# A nanobody against a TetR/AcrR family regulator

The surface covered by this nanobody was a largely helical face of a TetR/AcrR family transcriptional regulator from Actinomycetes, where hydrophobic side chains lay among charged ones and an adjoining loop formed one edge.

Target sequence: MKSNVKPTSEEIDRALIDIAAFVFARHGFAQGTVQAIADAAGYSKAAVLKRFGSKERIQDAVVAHAEQASSTLARIGAAQPVGPRRDAVLVEALVEMLGERPGMGALVMGAFWLTREPEVLERLTGAQRTLMEAFDPEVWGDEERRVRVVAAIGAVTAAMMARRDENHPDRADVIVAAGLGALGHRPGS

Starting nanobody: QVQLVESGGGLVQPGGSLRLSCAASGITGPILLMGWYRQAPGKQRELVARSNTEGITKYADSVKGRFTISRDNDKSTVYLQMNSLKPEDTAVYYCNILHSLPGIFSFRNSWGQGTQVTVSS

The two are predicted to dock like this:
């Protein structure tokens, strides 16, 4: 729904960062351009550059948002002991976050991992590691657990990406159930 | 290409000590887990010790208190200090590194060629 009120500077920045995440997910960081971000957002290239300074600063903002998202999920999970309860609150939180920031979901599933910039790659793999470890700090030593966590994140992300309509949260319960099923937890039968 | 080169194996008497080293090269992504496994003749490969990047370690029960895993600050070398060695520790010891690759949740286990440890009187 569009508002009659002009968006704030912060709202514009958040929307641009989410759109940039889509562009980078589709093309990778190397191939993504400020022009593509500007076109998708409905702004001139000059206006986008005036706000952020450079493509590199836009990339930094996208990566920072991914890091913040993973840290937030880690804090949510840490309130529960490792096991089914932690898994449930994390899957629920992931669904909510992807509904609010669909560009983050596109980033996870997209081609941005084809970057050749070592700092960007290190930060993104760090965010990914934080998300994996949010489920279980010993995840790396348990191959089955690793596979199930990846599958749950993938299932939730893909399902949320497939929902491109206005928010209809009546199906969020099915997506949560799919994520928990991937983790090896039985949904109610 | 990723290469893991173990060294420090050999023949030692019971009660002796050895220090194994594993030098890693060609790793382009963050290291997630480093560890040592061993395989005695006729047995399956088993975990001996592992450490994540935060220093959280795990040891097989049979070596706890006798073996210590550690790593260099540069993160390219992992060590296994083996004290109070027993004949049952005789095996080929393998270095293993779990590391990130570019891509969506892309990880790889890389293995060394192994180094023989023999504990006999």
């Amino acid at each position: 729904m569009k508002s009659n009120v002009k968006p704030t500077s912060e709202e514009i920045d958040r929307a641009l960062i989410d759109i940039a995440a889509f562009v980078f997910a589709r093309h990778g960081f190397a191939q993504g351009t400020v022009q593509a971000i500007a076109d998708a957002a409905g702004y001139s290239k000059a206006a986008v550059l005036k706000r952020f300074g450079s493509k590199e600063r836009i990339q930094d903002a996208v990566v920072a948002h991914a890091e913040q998202a993973s840290s937030t999920l880690a804090r949510i999970g840490a309130a529960q002991p490792v096991g089914p309860r932690r898994d449930a609150v994390l899957v629920e939180a992931l669904v909510e976050m992807l509904g609010e920031r669909p560009g983050m979901g596109a980033l996870v599933m997209g081609a941005f991992w084809l970057t050749r910039e070592p700092e960007v790659l290190e930060r993104l793999t760090g965010a990914q590691r934080t998300l994996m470890e949010a489920f279980d700090p010993e995840v790396w030593g348990d191959e089955e657990r690793r596979v199930r966590v990846v599958a749950a994140i993938g299932a939730v992300t893909a399902a949320m990406m497939a929902r491109r309509d206005e928010n209809h949260p009546d199906r969020a319960d099915v997506i949560v159930a799919a994520g928990l099923g991937a983790l090896g937890h039985r949904p109610g039968s | 290409q990723v290469q893991l080169v173990e060294s420090g194996g050999g023949l030692v008497q019971p009660g002796g000590s050895l220090r194994l080293s594993c030098a890693a090269s060609g790793i382009t992504g963050p290291i997630l887990l480093m560890g040592w496994y061993r395989q005695a003749p006729g047995k399956q490969r088993e975990l001996v010790a592992r450490s994540n990047t935060e220093g959280i370690t795990k040891y097989a029960d049979s070596v706890k208190g006798r073996f210590t895993i550690s790593r260099d600050n540069d993160k390219s070398t992992v060590y296994l200090q083996m004290n109070s060695l027993k004949p049952e520790d005789t095996a080929v010891y393998y270095c293993n590194i779990l590391h990130s690759l570019p891509g969506i949740f892309s990880f790889r286990n890389s293995w060394g060629q192994g180094t023989q440890v023999t504990v006999s009187s």

All structures and binding outcomes here came from a structure prediction model, and none was measured. Residues are numbered sequentially along each chain, without an antibody numbering scheme. Each round altered the current lead, initially the starting nanobody, and was compared with it.

## The CDR3 tip and the CDR2 edge

Round 1 changed the binder's Gly103 to Ala, and the design ranked about the same. This CDR3 glycine had only grazed the target's Trp113 and Gln128, and alanine kept just the faint contact with Gln128. The added methyl group apparently found little to do, and the lead stood.

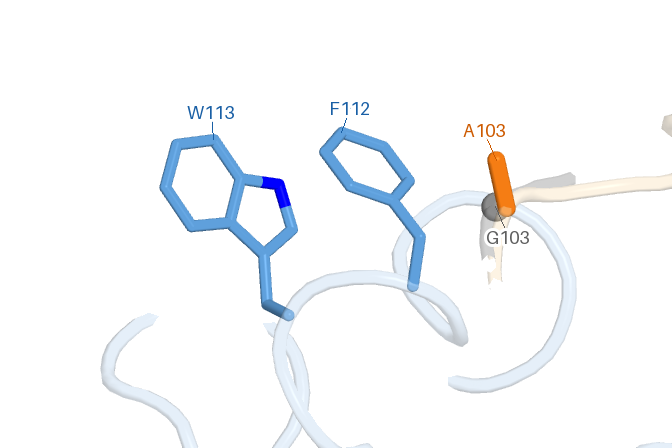
Gly103 to Ala beside the target's Phe112 and Trp113, with the old residue in gray, the new one in orange and target residues in blue. Each close-up shows one of several predicted models, with close polar atoms joined by dashes; the description keeps to bonds found in a majority of the models.

In round 2, Arg50 to Ile in CDR2 left predicted affinity essentially unchanged. Arginine had rested against the target's Gly141 and hydrogen-bonded to its backbone, whereas isoleucine kept only the packing. Meanwhile the binder's Asn52 gained a hydrogen bond to the backbone of the target's Pro137, and its Ile56 settled against the target's Glu138. These gains may have offset the loss, but the change was not kept.

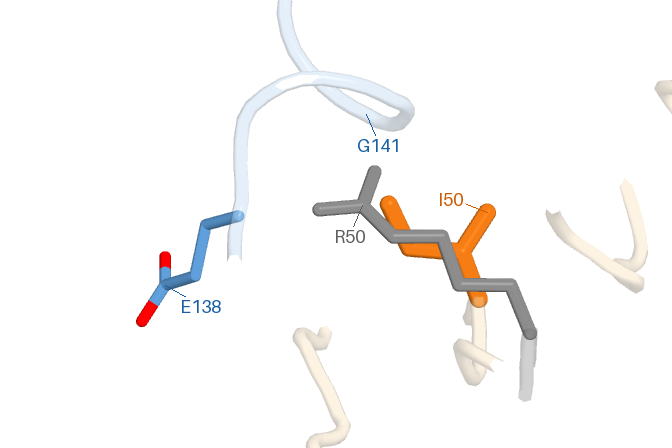
Arg50 to Ile, with the target's Glu138 and Gly141.

## Around the target's Trp140 and the neighboring helices

Round 3 took Leu33 to Phe in CDR1, making the nanobody less likely to bind, by the model. Leucine had lain against the target's Trp140. Phenylalanine kept that contact and also reached the target's Arg129 and Glu133, so touching more residues did not help. The rigid ring may have fitted awkwardly among those charged neighbors, and Leu33 stayed.

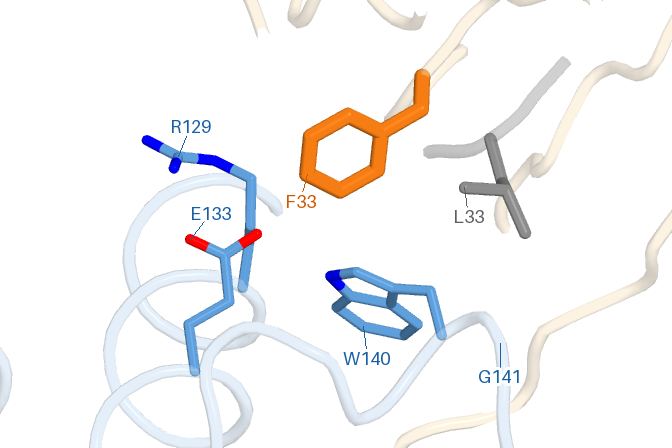
Leu33 to Phe, with the target's Arg129, Glu133, Trp140 and Gly141.

Round 4 combined Ile31 to Met with Phe105 to Tyr, and the design ranked worse. In the lead, CDR1's Ile31 only brushed the target's Arg129. CDR3's Phe105 nestled among the target's Gln128, Met132, Val150 and Ile153, with a backbone hydrogen bond to Gln128. The model could not place the variant reliably, leaving no new contacts to read. A tyrosine hydroxyl could be costly in such a nonpolar pocket, though the methionine could not be excluded as a cause. Both were discarded.

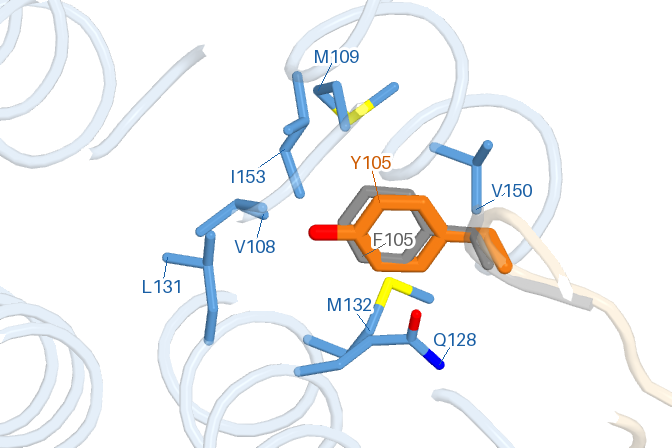
Phe105 to Tyr, with the target's Val108, Met109, Gln128, Leu131, Met132, Val150 and Ile153.

With Leu33 to Ile in round 5, predicted affinity decreased. Isoleucine still met the target's Trp140, while the binder's Arg50 stopped packing against the target's Gly141 and formed a salt bridge with its Glu138. Isoleucine matches leucine in size but branches closer to the backbone. Taken with the phenylalanine result, this suggested that the site was sensitive to shape and that hydrophobicity alone was not enough. Leucine was retained.

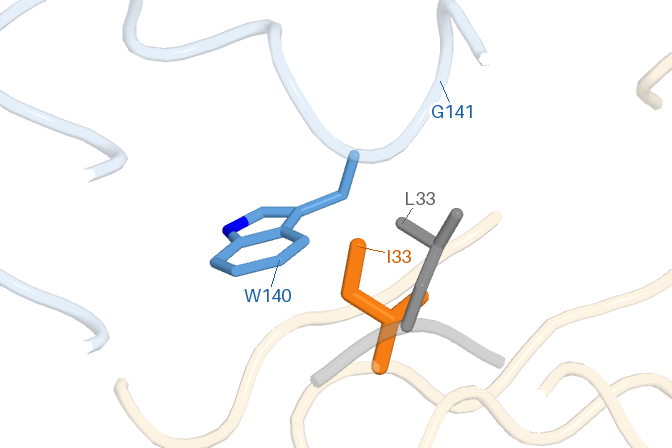
Leu33 to Ile, with the target's Trp140 and Gly141.

Round 6 paired Leu98 to Arg with Phe107 to Tyr, both in CDR3, and the result ranked worse. Both original side chains had leaned on the target's Trp140. Arg98 instead hydrogen-bonded to that residue's backbone and brought its positive charge near the target's Arg146, which Tyr107 now touched and hydrogen-bonded to.

Elsewhere, the binder's Asn52 and Ile56 engaged the target's Pro137, its Glu54 approached the similarly charged target Glu133, and its Ile104 left the target's Trp113. Lost packing on Trp140 and charge repulsion plausibly outweighed the new hydrogen bonds, but neither change could be blamed individually, and neither was kept.

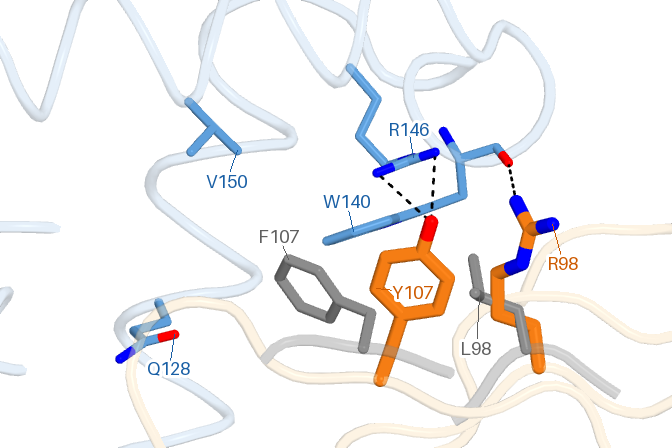
Leu98 to Arg and Phe107 to Tyr, with the target's Gln128, Trp140, Arg146 and Val150.

Round 7 changed Phe107 to Trp, and predicted affinity increased. Where phenylalanine had packed only against the target's Trp140, the broader indole also reached Met132, Arg146 and Val150. It probably filled spare room between Trp140 and the pocket holding the binder's Phe105, burying more nonpolar surface. The gain came even though the binder's Glu54 again lay near the target's Glu133. This design became the current lead.

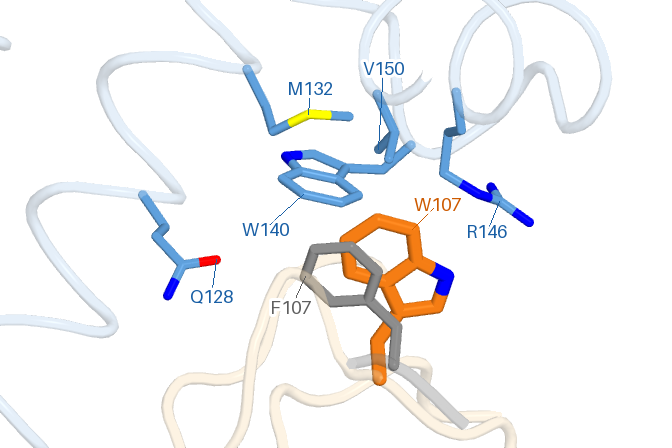
Phe107 to Trp, with the target's Gln128, Met132, Trp140, Arg146 and Val150.

For round 8, Leu32 to Phe and Arg50 to Thr together made no appreciable difference to the ranking. In CDR1, Phe32 lay against the target's Arg129 and Trp140, just as leucine had. The short Thr50 lost arginine's hold on the target's Gly141, while the binder's Thr53 hydrogen-bonded to the target's Arg129 and its Lys58 formed a salt bridge with the target's Glu138. As in round 2, CDR2 seemed able to trade one set of contacts for another. The lead stayed as it was.

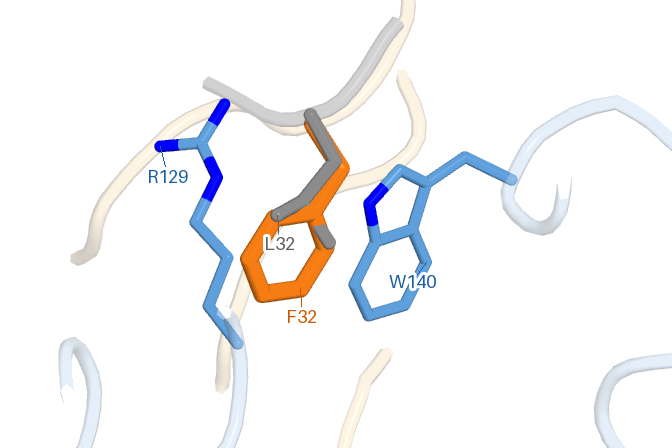
Leu32 to Phe, with the target's Arg129 and Trp140.

## Along the helix bearing the target's Thr125

Round 9 introduced Pro30 to Tyr and Ile56 to Phe, after which the nanobody was about as likely to bind, by the model. CDR1's proline had contacted the target's Thr125. Tyrosine stretched along the target's Glu122, Thr125, Gly126 and Arg129 and hydrogen-bonded to the Glu122 backbone. In CDR2, Phe56 added the target's Pro137 to isoleucine's contact with Glu138. The contacts did not explain why this wider coverage brought no gain, and the pair was set aside.

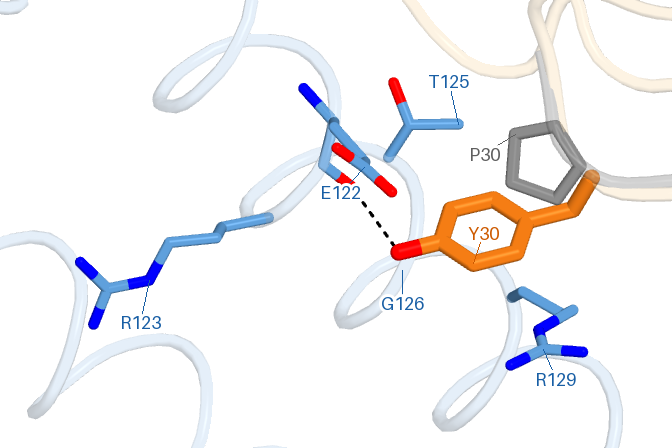
Pro30 to Tyr, with the target's Glu122, Arg123, Thr125, Gly126 and Arg129.

Ser100 to Asn and Leu101 to Ser came together in round 10, and predicted affinity decreased sharply. In the lead, both CDR3 residues only skimmed the target's Thr125. Asn100 still did, while Ser101 had no lasting contact. Farther away, the binder's Pro102 lost the target's Leu121, and its Trp107 lost the target's Arg146. One or both original residues may therefore have supported the loop's shape, despite contributing little directly. Both were preserved.

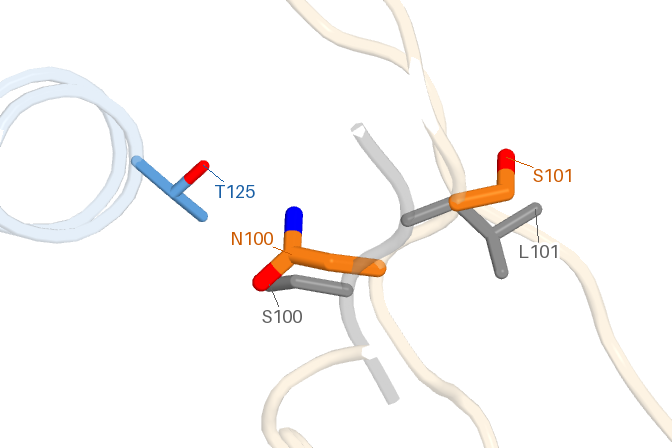
Ser100 to Asn and Leu101 to Ser, with the target's Thr125.

In round 11, Gly29 to Leu in CDR1 produced a design that ranked better. Glycine had made no persistent contact, but leucine lay against the target's Leu121, Glu122 and Thr125. The binder's Ile104 also picked up the target's Gly110. Leucine probably suited this helix face because it could cover another leucine and the nonpolar parts of the polar neighbors. The current lead now carried Leu29 and Trp107.

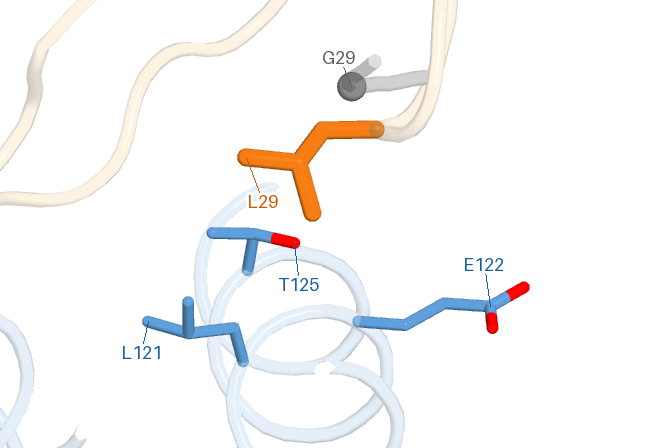
Gly29 to Leu, with the target's Leu121, Glu122 and Thr125.

## CDR3 and CDR1 across the helical face

Round 12 changed Phe105 to Ser, leaving the nanobody far less likely to bind, by the model. The ring had been surrounded by the target's Met109, Gln128, Met132, Val150 and Ile153, with the backbone hydrogen bond to Gln128 alongside. With serine, no dependable binding arrangement emerged. A small polar side chain would leave that pocket largely empty, so this single change pointed to Phe105 as an anchor, consistent with round 4. Phenylalanine stayed.

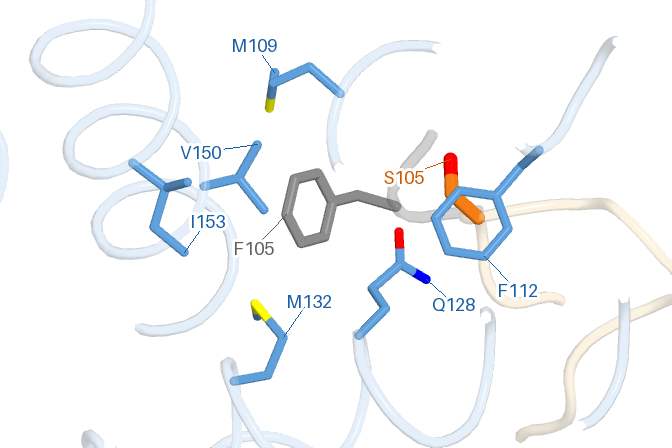
Phe105 to Ser, with the variant laid onto the earlier design's pose beside the target's Met109, Phe112, Gln128, Met132, Val150 and Ile153.

After Thr28 to Arg in round 13, predicted affinity held roughly level. This CDR1 threonine had no regular partner on the target. Arginine only just reached the target's Glu122, without forming a salt bridge, and the binder's Ile104 slipped off the target's Gly110. An opposite charge at the exposed rim apparently offered little, and it was not adopted.

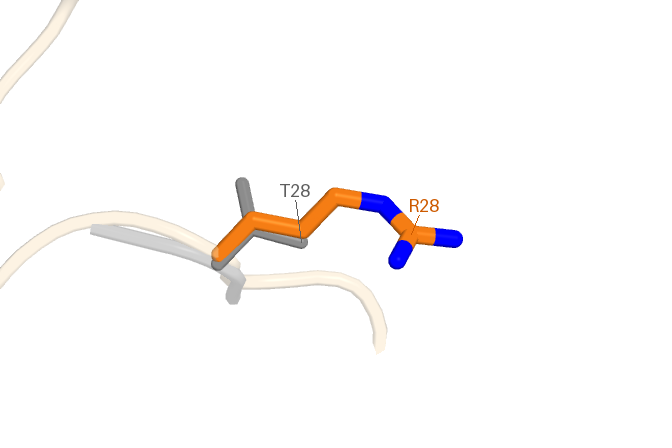
Thr28 to Arg, with no target residue close enough to be drawn.

Round 14 joined Pro30 to Asn with Ile104 to Pro, and the nanobody became more likely to bind, by the model. In this lead, Pro30 had rested on the target's Arg129. Asparagine kept that contact, added packing on Thr125, and hydrogen-bonded to Thr125 and the backbone of Gly126. At the CDR3 tip, Pro104 retained isoleucine's contact with the target's Met109 but gave up Gly110.

The small amide may have matched the polar helix surface, and proline may have stiffened the loop beside the binder's Phe105. Neither change was tested alone, so the credit belonged to the pair, and both entered the current lead.

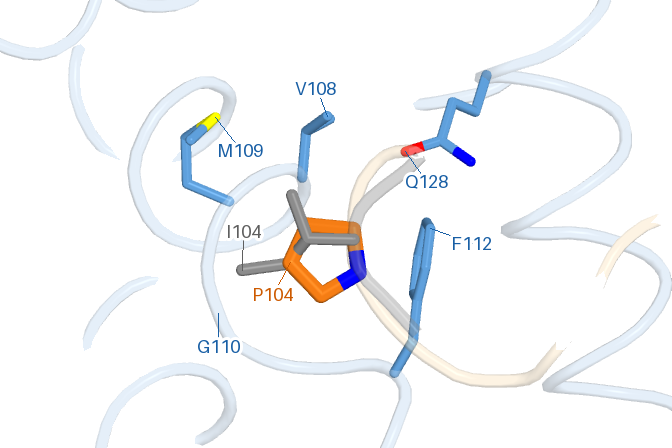
Ile104 to Pro, with the target's Val108, Met109, Gly110, Phe112 and Gln128.

Ser106 to Arg, in round 15, ranked about level with the lead. Both side chains made only glancing contact with the target's Gln128. Although it sat between the binder's Phe105 and Trp107, this position probably faced mostly toward solvent, and serine was left in place.

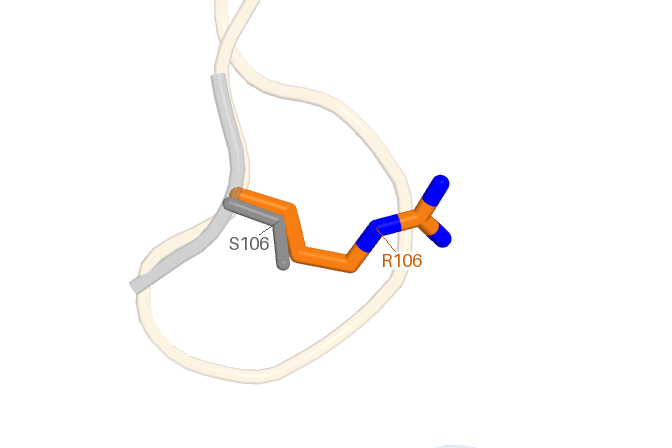
Ser106 to Arg, with no target residue near enough to be drawn.

Round 16 tried Leu32 to Pro with Ile56 to Phe, and predicted affinity hardly moved. Pro32 preserved leucine's packing against the target's Arg129 and Trp140, while Phe56 kept the target's Pro137 but lost Glu138. The binder's Asn30 gained a hydrogen bond to the backbone of the target's Glu122, its Arg50 formed a salt bridge with the target's Glu138, and its Thr53 met the target's Arg129. These rearrangements brought no net benefit, and neither change was carried forward.

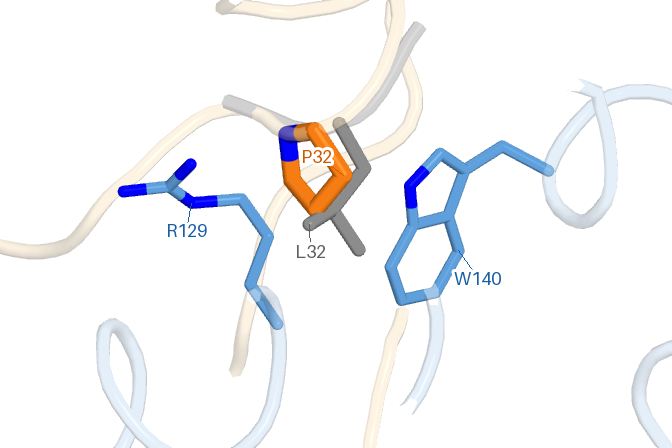
Leu32 to Pro, with the target's Arg129 and Trp140.

## The assembled interface

The best design was the lead from round 14, carrying Gly29 to Leu, Pro30 to Asn, Ile104 to Pro and Phe107 to Trp. It ranked far better than the starting nanobody, although the model was only moderately sure of its interface.

Final nanobody: QVQLVESGGGLVQPGGSLRLSCAASGITLNILLMGWYRQAPGKQRELVARSNTEGITKYADSVKGRFTISRDNDKSTVYLQMNSLKPEDTAVYYCNILHSLPGPFSWRNSWGQGTQVTVSS

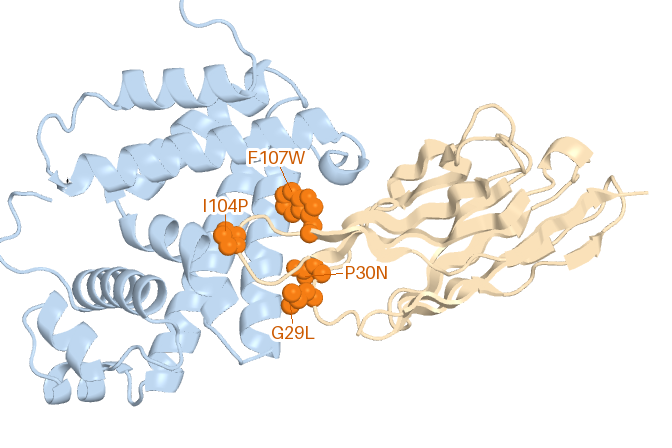
The whole final complex, with the target in pale blue, the binder in pale orange and the side chains that differ from the start as orange spheres.

## What this target wants from a binder

The predictions favored a hydrophobic core built from CDR3. The binder's Phe105 filled the pocket formed by the target's Val108, Gln128, Met132, Val150 and Ile153, and its Trp107 spanned from that pocket to the target's Trp140 and Arg146. Leucines at binder positions 33 and 98 also packed against Trp140. Along the target's Thr125 helix, the model favored leucine at binder position 29, and it preferred the hydrogen-bonding Asn30 together with Pro104 at the CDR3 tip.

The changes tried at binder positions 28, 32, 50, 56, 103 and 106, some only in pairs, were roughly neutral. The predictions argued against a small polar residue at binder position 105, phenylalanine or isoleucine at 33, and replacing Ser100 and Leu101 together. Paired changes also cast doubt on a hydroxyl in the Phe105 pocket and a positive charge near the target's Arg146. Overall, they favored well-fitted nonpolar side chains at the core, while extra contacts around the rim often brought no gain.